# Notes on a minibinder for a bacterial universal stress protein

## The target and its site

The target was a universal stress protein from Flavobacteriaceae, possibly one domain of it. Proteins of this family are widespread in bacteria, and many help cells endure stress.

Target sequence: MKNILIPIEFNSNEQKLIDQGIKLAEQFNSKIWLVHIAAPEPDFVPYIGGSDPNNERERRALELKKEHKILQDYSHTINNKGVNASSLLVQGPTVETLLFEVEKLHIDLIIMGNNKHSFIYKVFLESVSNEIVKKSKIPVLLVPLES

The binder was a helical minibinder of 94 residues.

Starting binder sequence: MTNEELRELLEELLEIAEKEFADSSPEIRGYLARMREIIDNFSENGFMAFLRELVRRYRKMPSSERGAAYEIMRAFSPGLKKAIREFKAAQAAQ

Folding the sequences together gives this model.
């Protein structure tokens, strides 16, 4: 087990994921990849019209820069504990982009939370974690975040 | 998906959200009340107002929810693009 990927969504209980990753990485001498997939705007948005896309683009770029810095701080903290870690922020559709990075980075294990289901998830889609589990060709470790 | 089918689905979603956030802040409950008004007045103008509000909320959504929200909106996007085109075509013909 050389490469562990931990998807980060900047929610309150993600330290539990990082702690599990550190335990495994110490045992197997693994590298931890902290990855945030930044979702784009849905493709129907240009069809609505009437907004200033340059102002929203600039606002979003600043937001992503702040999130990337937070992600880097997480990996720096892990490195200070003697575990090799890197940060990666990628824009794209969440499930497809995550699975693409799994292949690109030669990931051996994904560690992710059981996402808190919003009412929208219950009616329209399985959670992002369920989609990853269904489509992953590598092991997925699910960590309960709210139990 | 027809406009009425979309309205019915959005009504079900709002009903679930109203139950889940019954004990939430007045600000969150106020947002749900505004969404209820849009759904109750679901017309061509209400449909476009709903879509604009949806985008506004998405842009302000915390990162922990944005990926999930994107996937849901993407699933509806083919139907939404078709509805927007039909709405615009009907207005141009008048």
């Amino acid at each position: 087990m050389k490469n562990i990927l931990i998807p980060i969504e900047f929610n309150s209980n993600e330290q539990k994921l990082i702690d599990q990753g550190i335990k495994l990485a110490e045992q197997f001498n693994s590298k931890i990849w902290l990855v945030h997939i930044a979702a784009p705007e849905p493709d129907f948005v240009p069809y609505i019209g009437g907004s200033d896309p340059n102002n929203e683009r600039e606002r979003r770029a600043l937001e992503l820069k702040k999130e990337h810095k937070i992600l880097q701080d997480y990996s720096h903290t892990i490195n200070n504990k003697g575990v090799n870690a890197s940060s990666l922020l990628v824009q794209g559709p969440t499930v497809e982009t995550l699975l693409f990075e799994v292949e690109k980075l030669h990931i051996d294990l994904i560690i992710m939370g059981n996402n808190k289901h919003s009412f929208i998830y219950k009616v329209f889609l399985e959670s992002v974690s369920n989609e990853i589990v269904k489509k992953s060709k590598i092991p997925v470790l699910l960590v309960p975040l709210e139990s | 998906m027809t406009n009425e089918e979309l309205r019915e689905l959005l009504e079900e979603l709002l009903e679930i959200a109203e139950k889940e956030f019954a004990d939430s802040s007045p600000e969150i409950r106020g947002y749900l009340a505004r969404m209820r008004e849009i759904i109750d007045n679901f017309s061509e103008n209400g449909f476009m107002a709903f879509l604009r509000e949806l985008v506004r909320r998405y842009r302000k959504m915390p990162s922990s929810e944005r990926g999930a929200a994107y996937e849901i909106m993407r699933a509806f996007s083919p139907g939404l693009k078709k509805a927007i085109r039909e709405f615009k075509a009907a207005q141009a013909a008048q």

The target's site was mixed in character. One greasy patch was formed by Phe44, Val45, Tyr47 and Ile48, and another by Ile120, Val123 and Leu125. Between them ran a loop rich in proline and acid: Ala39, Pro40, Glu41, Pro42 and Asp43. Further acids (Glu56, Glu63, Glu67, Glu96) stood near the basic Arg59 and Arg60.

The binder met this surface mainly with helices 3 and 4, while helix 1 lay at the edge. Each variant below was built on the incumbent, the best design up to that point. Structures and binding effects alike came from a structure prediction model; they are reasonable guesses, not measurements.

## Helices 3 and 4 over the acidic loop

The first variant carried three replacements: R59N, Y70F and K81H. Binder Arg59, on helix 3, made salt bridges with the target's Glu41 and Glu56, and its backbone hydrogen-bonded to the target's own Arg59. Binder Tyr70, on helix 4, packed against target residues Ala39, Pro40, Glu41, Pro42 and Pro93. Binder Lys81, further along helix 4, paired with the target's Asp43 and lay against Phe44 and Tyr47.

According to the prediction, R59N, Y70F and K81H together made the binder worse at holding the target. The incumbent stayed. Asn59 kept only a hydrogen bond to the target's Glu41, and His81 a hydrogen bond to Asp43 in place of the salt bridge, while Phe70 packed as Tyr70 had. Weaker charge pairing with the target's acids was a likely cause, though the three replacements were not separated.

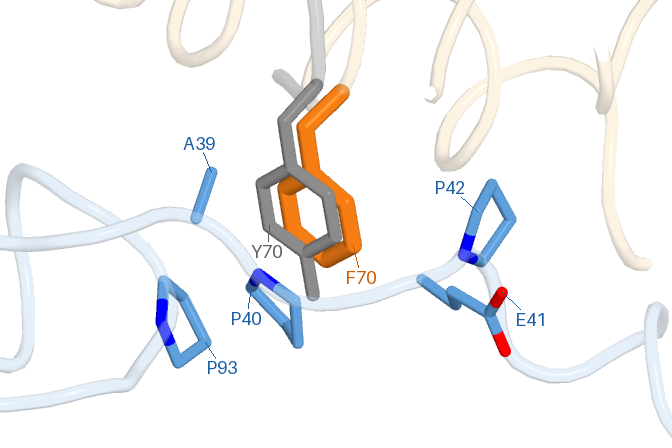
Close-up of Y70F, with the old side chain in gray, the new one in orange and target residues Ala39, Pro40, Glu41, Pro42 and Pro93 in blue. Only one of the repeated predictions is pictured each time, with dashes for its possible hydrogen bonds; some don't hold up in repeat predictions, and the text doesn't count them.

## Helix 1 and the start of helix 4

The next variant was I16P. Binder Ile16 sat on helix 1 and came only marginally near the target's Phe119 and Val123.

On the matter of I16P, binding was predicted to be essentially unaffected, and the incumbent was kept. Pro16 made no lasting contact with the target. The old side chain had contributed little there, so there was probably little to lose.

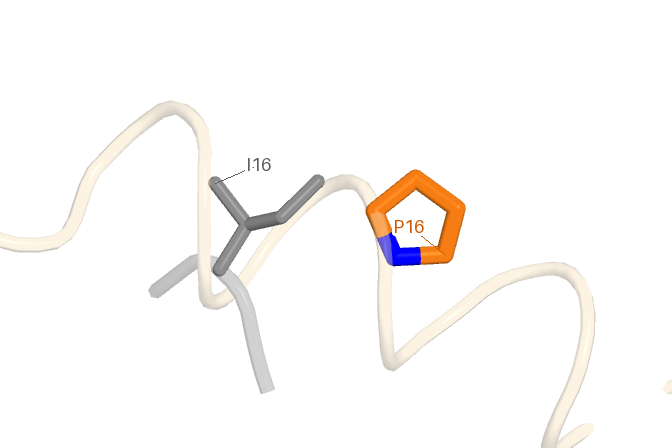
Close-up of I16P, with the old binder laid onto the new pose and no target residue close enough to be drawn.

K19E came next, also on helix 1. Binder Lys19 had no steady contact with the target, so this replacement reversed a charge away from the interface proper.

The predicted affinity of the K19E variant, set against the incumbent, came out about even, and the incumbent was retained. Glu19 touched nothing steadily either, which fits a position where the charge mattered little to the target.

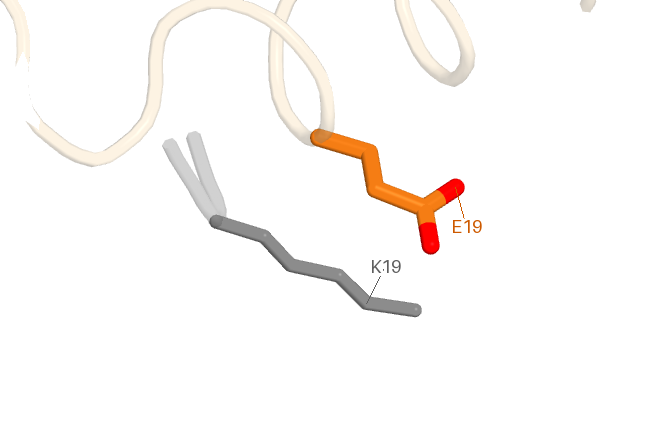
Close-up of K19E, with the old binder laid onto the new pose and no target residue close enough to be drawn.

A68L moved to the start of helix 4. Binder Ala68 packed on the target's Tyr121, and its backbone hydrogen-bonded to the same residue.

With A68L present, the binder's hold on the target was predicted to stay about the same. The incumbent was unchanged. Leu68 still packed on the target's Tyr121, but the backbone hydrogen bond was no longer seen. The larger greasy side chain may have made up for that loss.

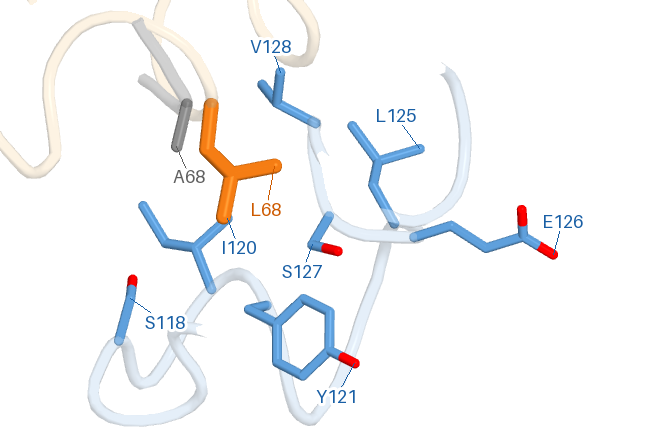
Close-up of A68L, with target residues Ser118, Ile120, Tyr121, Leu125, Glu126, Ser127 and Val128.

## The central contacts of helices 3 and 4

Another variant combined V55Y, R59K and F76V. Binder Val55, on helix 3, packed on the target's Val45. Binder Arg59 held its salt bridges to the target's Glu41 and Glu56, and binder Phe76, on helix 4, packed on the target's Phe124.

Binding after V55Y, R59K and F76V was predicted to be far weaker, so the incumbent stood. The model settled on no reliable placement for this variant, leaving the new contacts unreadable. Tyrosine is much bulkier than valine and may have crowded the target's Val45, but the trio does not show which replacement did the harm.

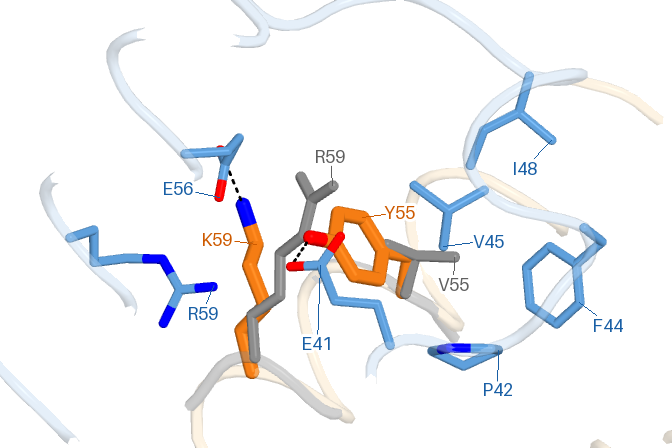
Close-up of V55Y and R59K, with target residues Glu41, Pro42, Phe44, Val45, Ile48, Glu56 and Arg59.

R66H was tested alone. Binder Arg66, on helix 4, made a salt bridge with the target's Glu63 and packed on Ala39 and Arg60, despite sharing a positive charge with the latter.

The binder was changed by R66H, and what followed for binding was a predicted impairment. The incumbent remained. His66 showed only a hydrogen bond to the target's Arg60. Histidine is smaller than arginine and usually carries less positive charge, so the lost pairing with the target's Glu63 probably mattered more than any relief from Arg60.

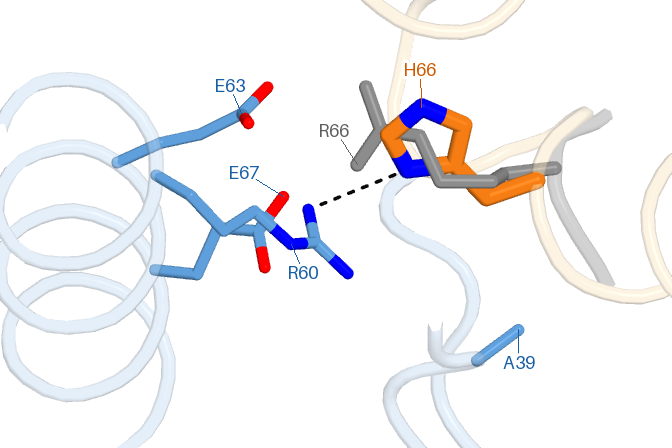
Close-up of R66H, with target residues Ala39, Arg60, Glu63 and Glu67.

Y70I returned to helix 4, where binder Tyr70 lay across the target's Ala39, Pro40, Glu41, Pro42 and Pro93.

According to the prediction, Y70I made the binder far worse at holding the target, and the incumbent was kept. The predicted placement was too uncertain to list contacts for Ile70. Isoleucine is greasy but has no aromatic ring, which suggests that grease alone could not replace tyrosine against these prolines.

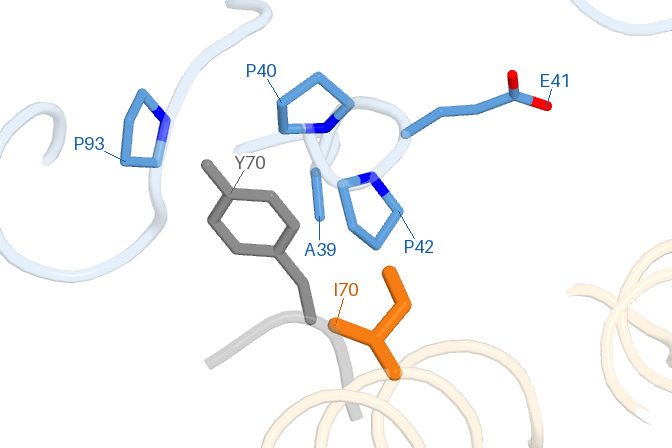
Close-up of Y70I, with the variant laid onto the earlier design's pose and target residues Ala39, Pro40, Glu41, Pro42 and Pro93.

A further variant joined A17P, Y70E and E71N. Binder Ala17, on helix 1, had no steady target contact. Binder Tyr70 covered the proline-rich loop, and its neighbor Glu71 sat near the target's Glu96, a pairing of like charges.

On the matter of A17P, Y70E and E71N, binding was predicted to suffer badly. The incumbent held its place. Again there was no trustworthy placement from which to read contacts. A negative charge at binder position 70, near the target's Glu41, was probably unwelcome, but the share of each replacement is unknown.

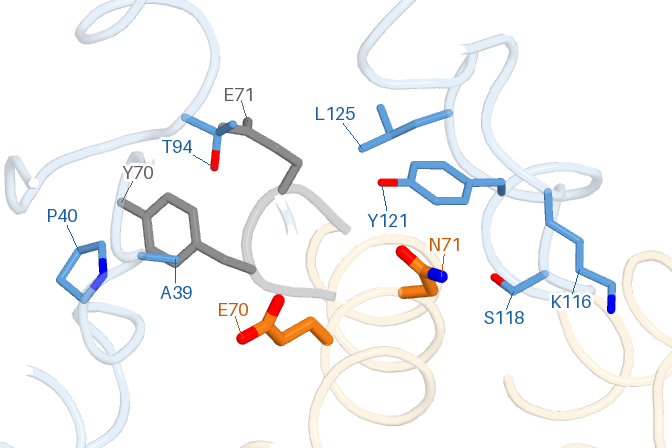
Close-up of Y70E and E71N, with the variant laid onto the earlier design's pose and target residues Ala39, Pro40, Thr94, Lys116, Ser118, Tyr121 and Leu125.

## Helix 1 and position 68 together

This variant brought together I16P, K19E and A68Q. In the incumbent, binder Ile16 lay at the fringe, Lys19 was free of the target, and Ala68 met the target's Tyr121 through packing and a backbone hydrogen bond.

The predicted affinity of the I16P, K19E and A68Q variant, set against the incumbent, came out ahead. It became the new incumbent, carrying all three replacements forward. Gln68 packed on the target's Ser127 and hydrogen-bonded to the backbone of Val128, while Pro16 skirted Val123 and Leu125. Elsewhere, the backbone of binder Glu20 gained a hydrogen bond to the target's His117. I16P and K19E had each been neutral alone, so the polar reach of Gln68 may have helped, but A68Q was not tested by itself.

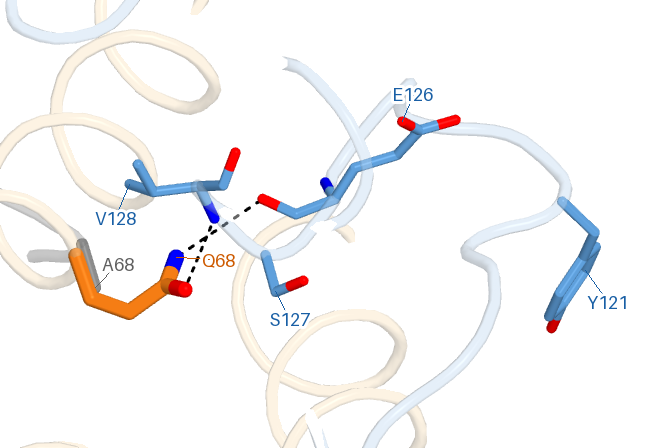
Close-up of A68Q, with target residues Tyr121, Glu126, Ser127 and Val128.

## The proline-rich loop again

Y70Q was tried on the new incumbent, in which binder Tyr70 packed on the target's Ala39, Pro40, Pro42 and Pro93.

With Y70Q present, the binder's hold on the target was predicted to loosen greatly, and the incumbent was left as it was. The placement was too doubtful to assign contacts to Gln70. Glutamine is polar and lacks a ring, so it was probably a poor partner for the prolines.

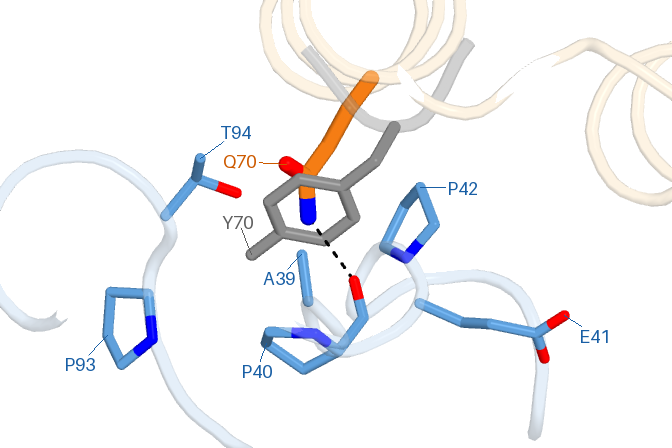
Close-up of Y70Q, with target residues Ala39, Pro40, Glu41, Pro42, Pro93 and Thr94.

## The greasy patch and the serine positions

The next variant held E19V, L54F and I84V. Binder Glu19, on helix 1, had no steady target contact. Binder Leu54, on helix 3, packed on the target's Phe44, and binder Ile84, on helix 4, packed on Phe44 and Tyr47.

Binding after E19V, L54F and I84V was predicted to be far weaker, and the incumbent stayed. Yet Phe54 packed on the target's Pro42 and Phe44, and Val84 on Tyr47 and Ile48. Binder Ser63 lost its packing on the target's Phe10, and binder Lys81 its packing on Asp43. These modest shifts do not account for so large a predicted drop.

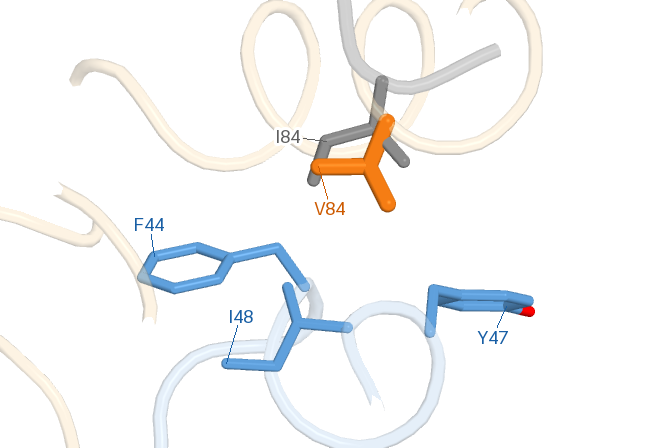
Close-up of I84V, with target residues Phe44, Tyr47 and Ile48.

S24E, S63W and L80I followed as one variant. Binder Ser24, in a loop, had no steady target contact. Binder Ser63, in the loop before helix 4, packed on the target's Phe10 and hydrogen-bonded to Glu67. Binder Leu80, on helix 4, packed on the target's Phe44.

The binder was changed by S24E, S63W and L80I, and what followed was a large predicted impairment. The incumbent was not replaced. The model gave no dependable view of the new contacts. Tryptophan is far larger than serine and may not have fitted beside the target's Phe10 and Glu67, though the other two replacements could have contributed.

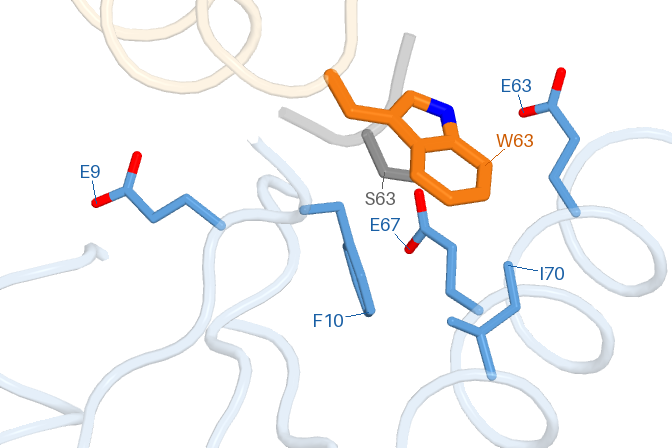
Close-up of S63W, with target residues Glu9, Phe10, Glu63, Glu67 and Ile70.

S63F, Q68K and S77Y formed another trio. Binder Ser63 had the contacts just described, Gln68 packed on the target's Ser127 and hydrogen-bonded to the backbone of Val128, and Ser77, on helix 4, hydrogen-bonded to the target's Asp43.

According to the prediction, S63F, Q68K and S77Y made the binder far worse at holding the target. The incumbent continued. The new contacts could not be read with confidence. Two small serines had become bulky aromatics, so crowding was plausible, but no single replacement can be blamed.

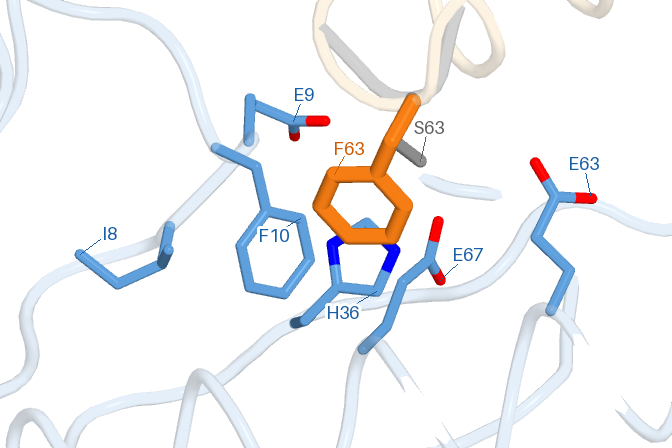
Close-up of S63F, with the variant laid onto the earlier design's pose and target residues Ile8, Glu9, Phe10, His36, Glu63 and Glu67.

## Residues away from the contact surface

F87Y altered binder Phe87, near the end of helix 4, which had no steady target contact.

On the matter of F87Y, binding was predicted to improve, and the variant became the incumbent. Tyr87 did not touch the target either. Elsewhere, binder Arg59 and Tyr70 packed on the target's Glu41, and Met48 on Ile48, while Ala75 lost its packing on Leu125. The contacts do not show how a residue outside the interface brought this about.

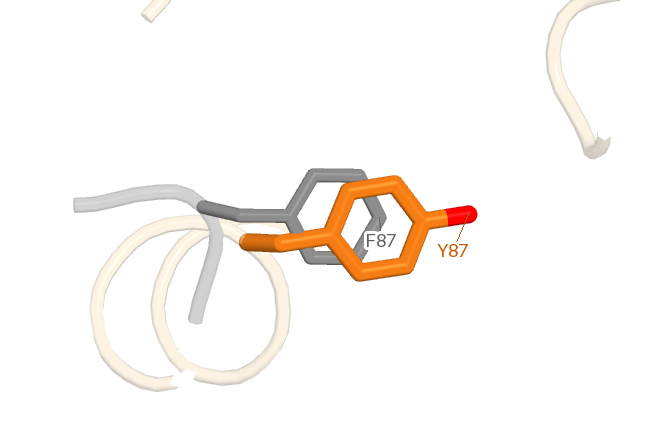
Close-up of F87Y, with no target residue close enough to be drawn.

L6Y altered binder Leu6, near the beginning of helix 1, which likewise had no steady target contact.

The predicted affinity of the L6Y variant, set against the incumbent, came out behind, and the incumbent was kept. Tyr6 also stayed clear of the target. Binder Tyr70 lost its packing on the target's Glu41, Ile72 its packing on Leu125, and Ser77 its hydrogen bond to the backbone of Phe44. Those losses fit the weaker prediction, but how position 6 caused them is unclear.

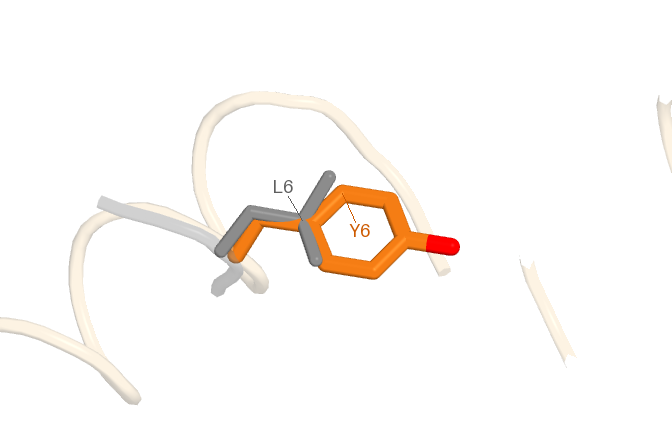
Close-up of L6Y, with no target residue close enough to be drawn.

## The best design

No further variants were made. The overall best was the F87Y variant, which differed from the starting design by I16P, K19E, A68Q and F87Y and was predicted to bind far better than it.

Best binder sequence: MTNEELRELLEELLEPAEEEFADSSPEIRGYLARMREIIDNFSENGFMAFLRELVRRYRKMPSSERGQAYEIMRAFSPGLKKAIREYKAAQAAQ

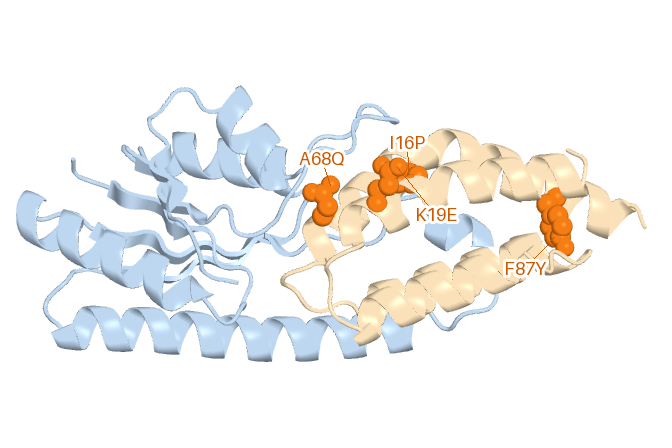
The whole final complex, with the target in pale blue, the binder in pale orange and the side chains that differ from the start as orange spheres.

## What this target wants from a binder

The predictions favored tyrosine at binder position 70, against the target's proline-rich loop. Isoleucine and glutamine each failed badly there alone, and glutamate failed in a trio. Phenylalanine kept the packing, but its own effect was never isolated.

They also favored positive charge facing the target's acids. Arginine at binder position 66 had the clearest support, since histidine alone weakened predicted binding. Arg59 and Lys81 made similar salt bridges, but their replacements were tested only in combinations.

Small, polar serines looked suitable at positions 63 and 77, where variants with bulky aromatics fared poorly, again only in combination. Greasy side chains at positions 48, 51, 55, 73, 80 and 84 covered the target's Phe44, Val45, Tyr47 and Ile48, and the best design kept them all. Position 68 tolerated leucine, and glutamine there belonged to an improved trio.

The predictions advise against giving up the ring at position 70, placing acid beside the target's Glu41, or trading away arginine at position 66. Residues outside the interface deserve testing too: F87Y helped and L6Y hurt, neither by direct contact.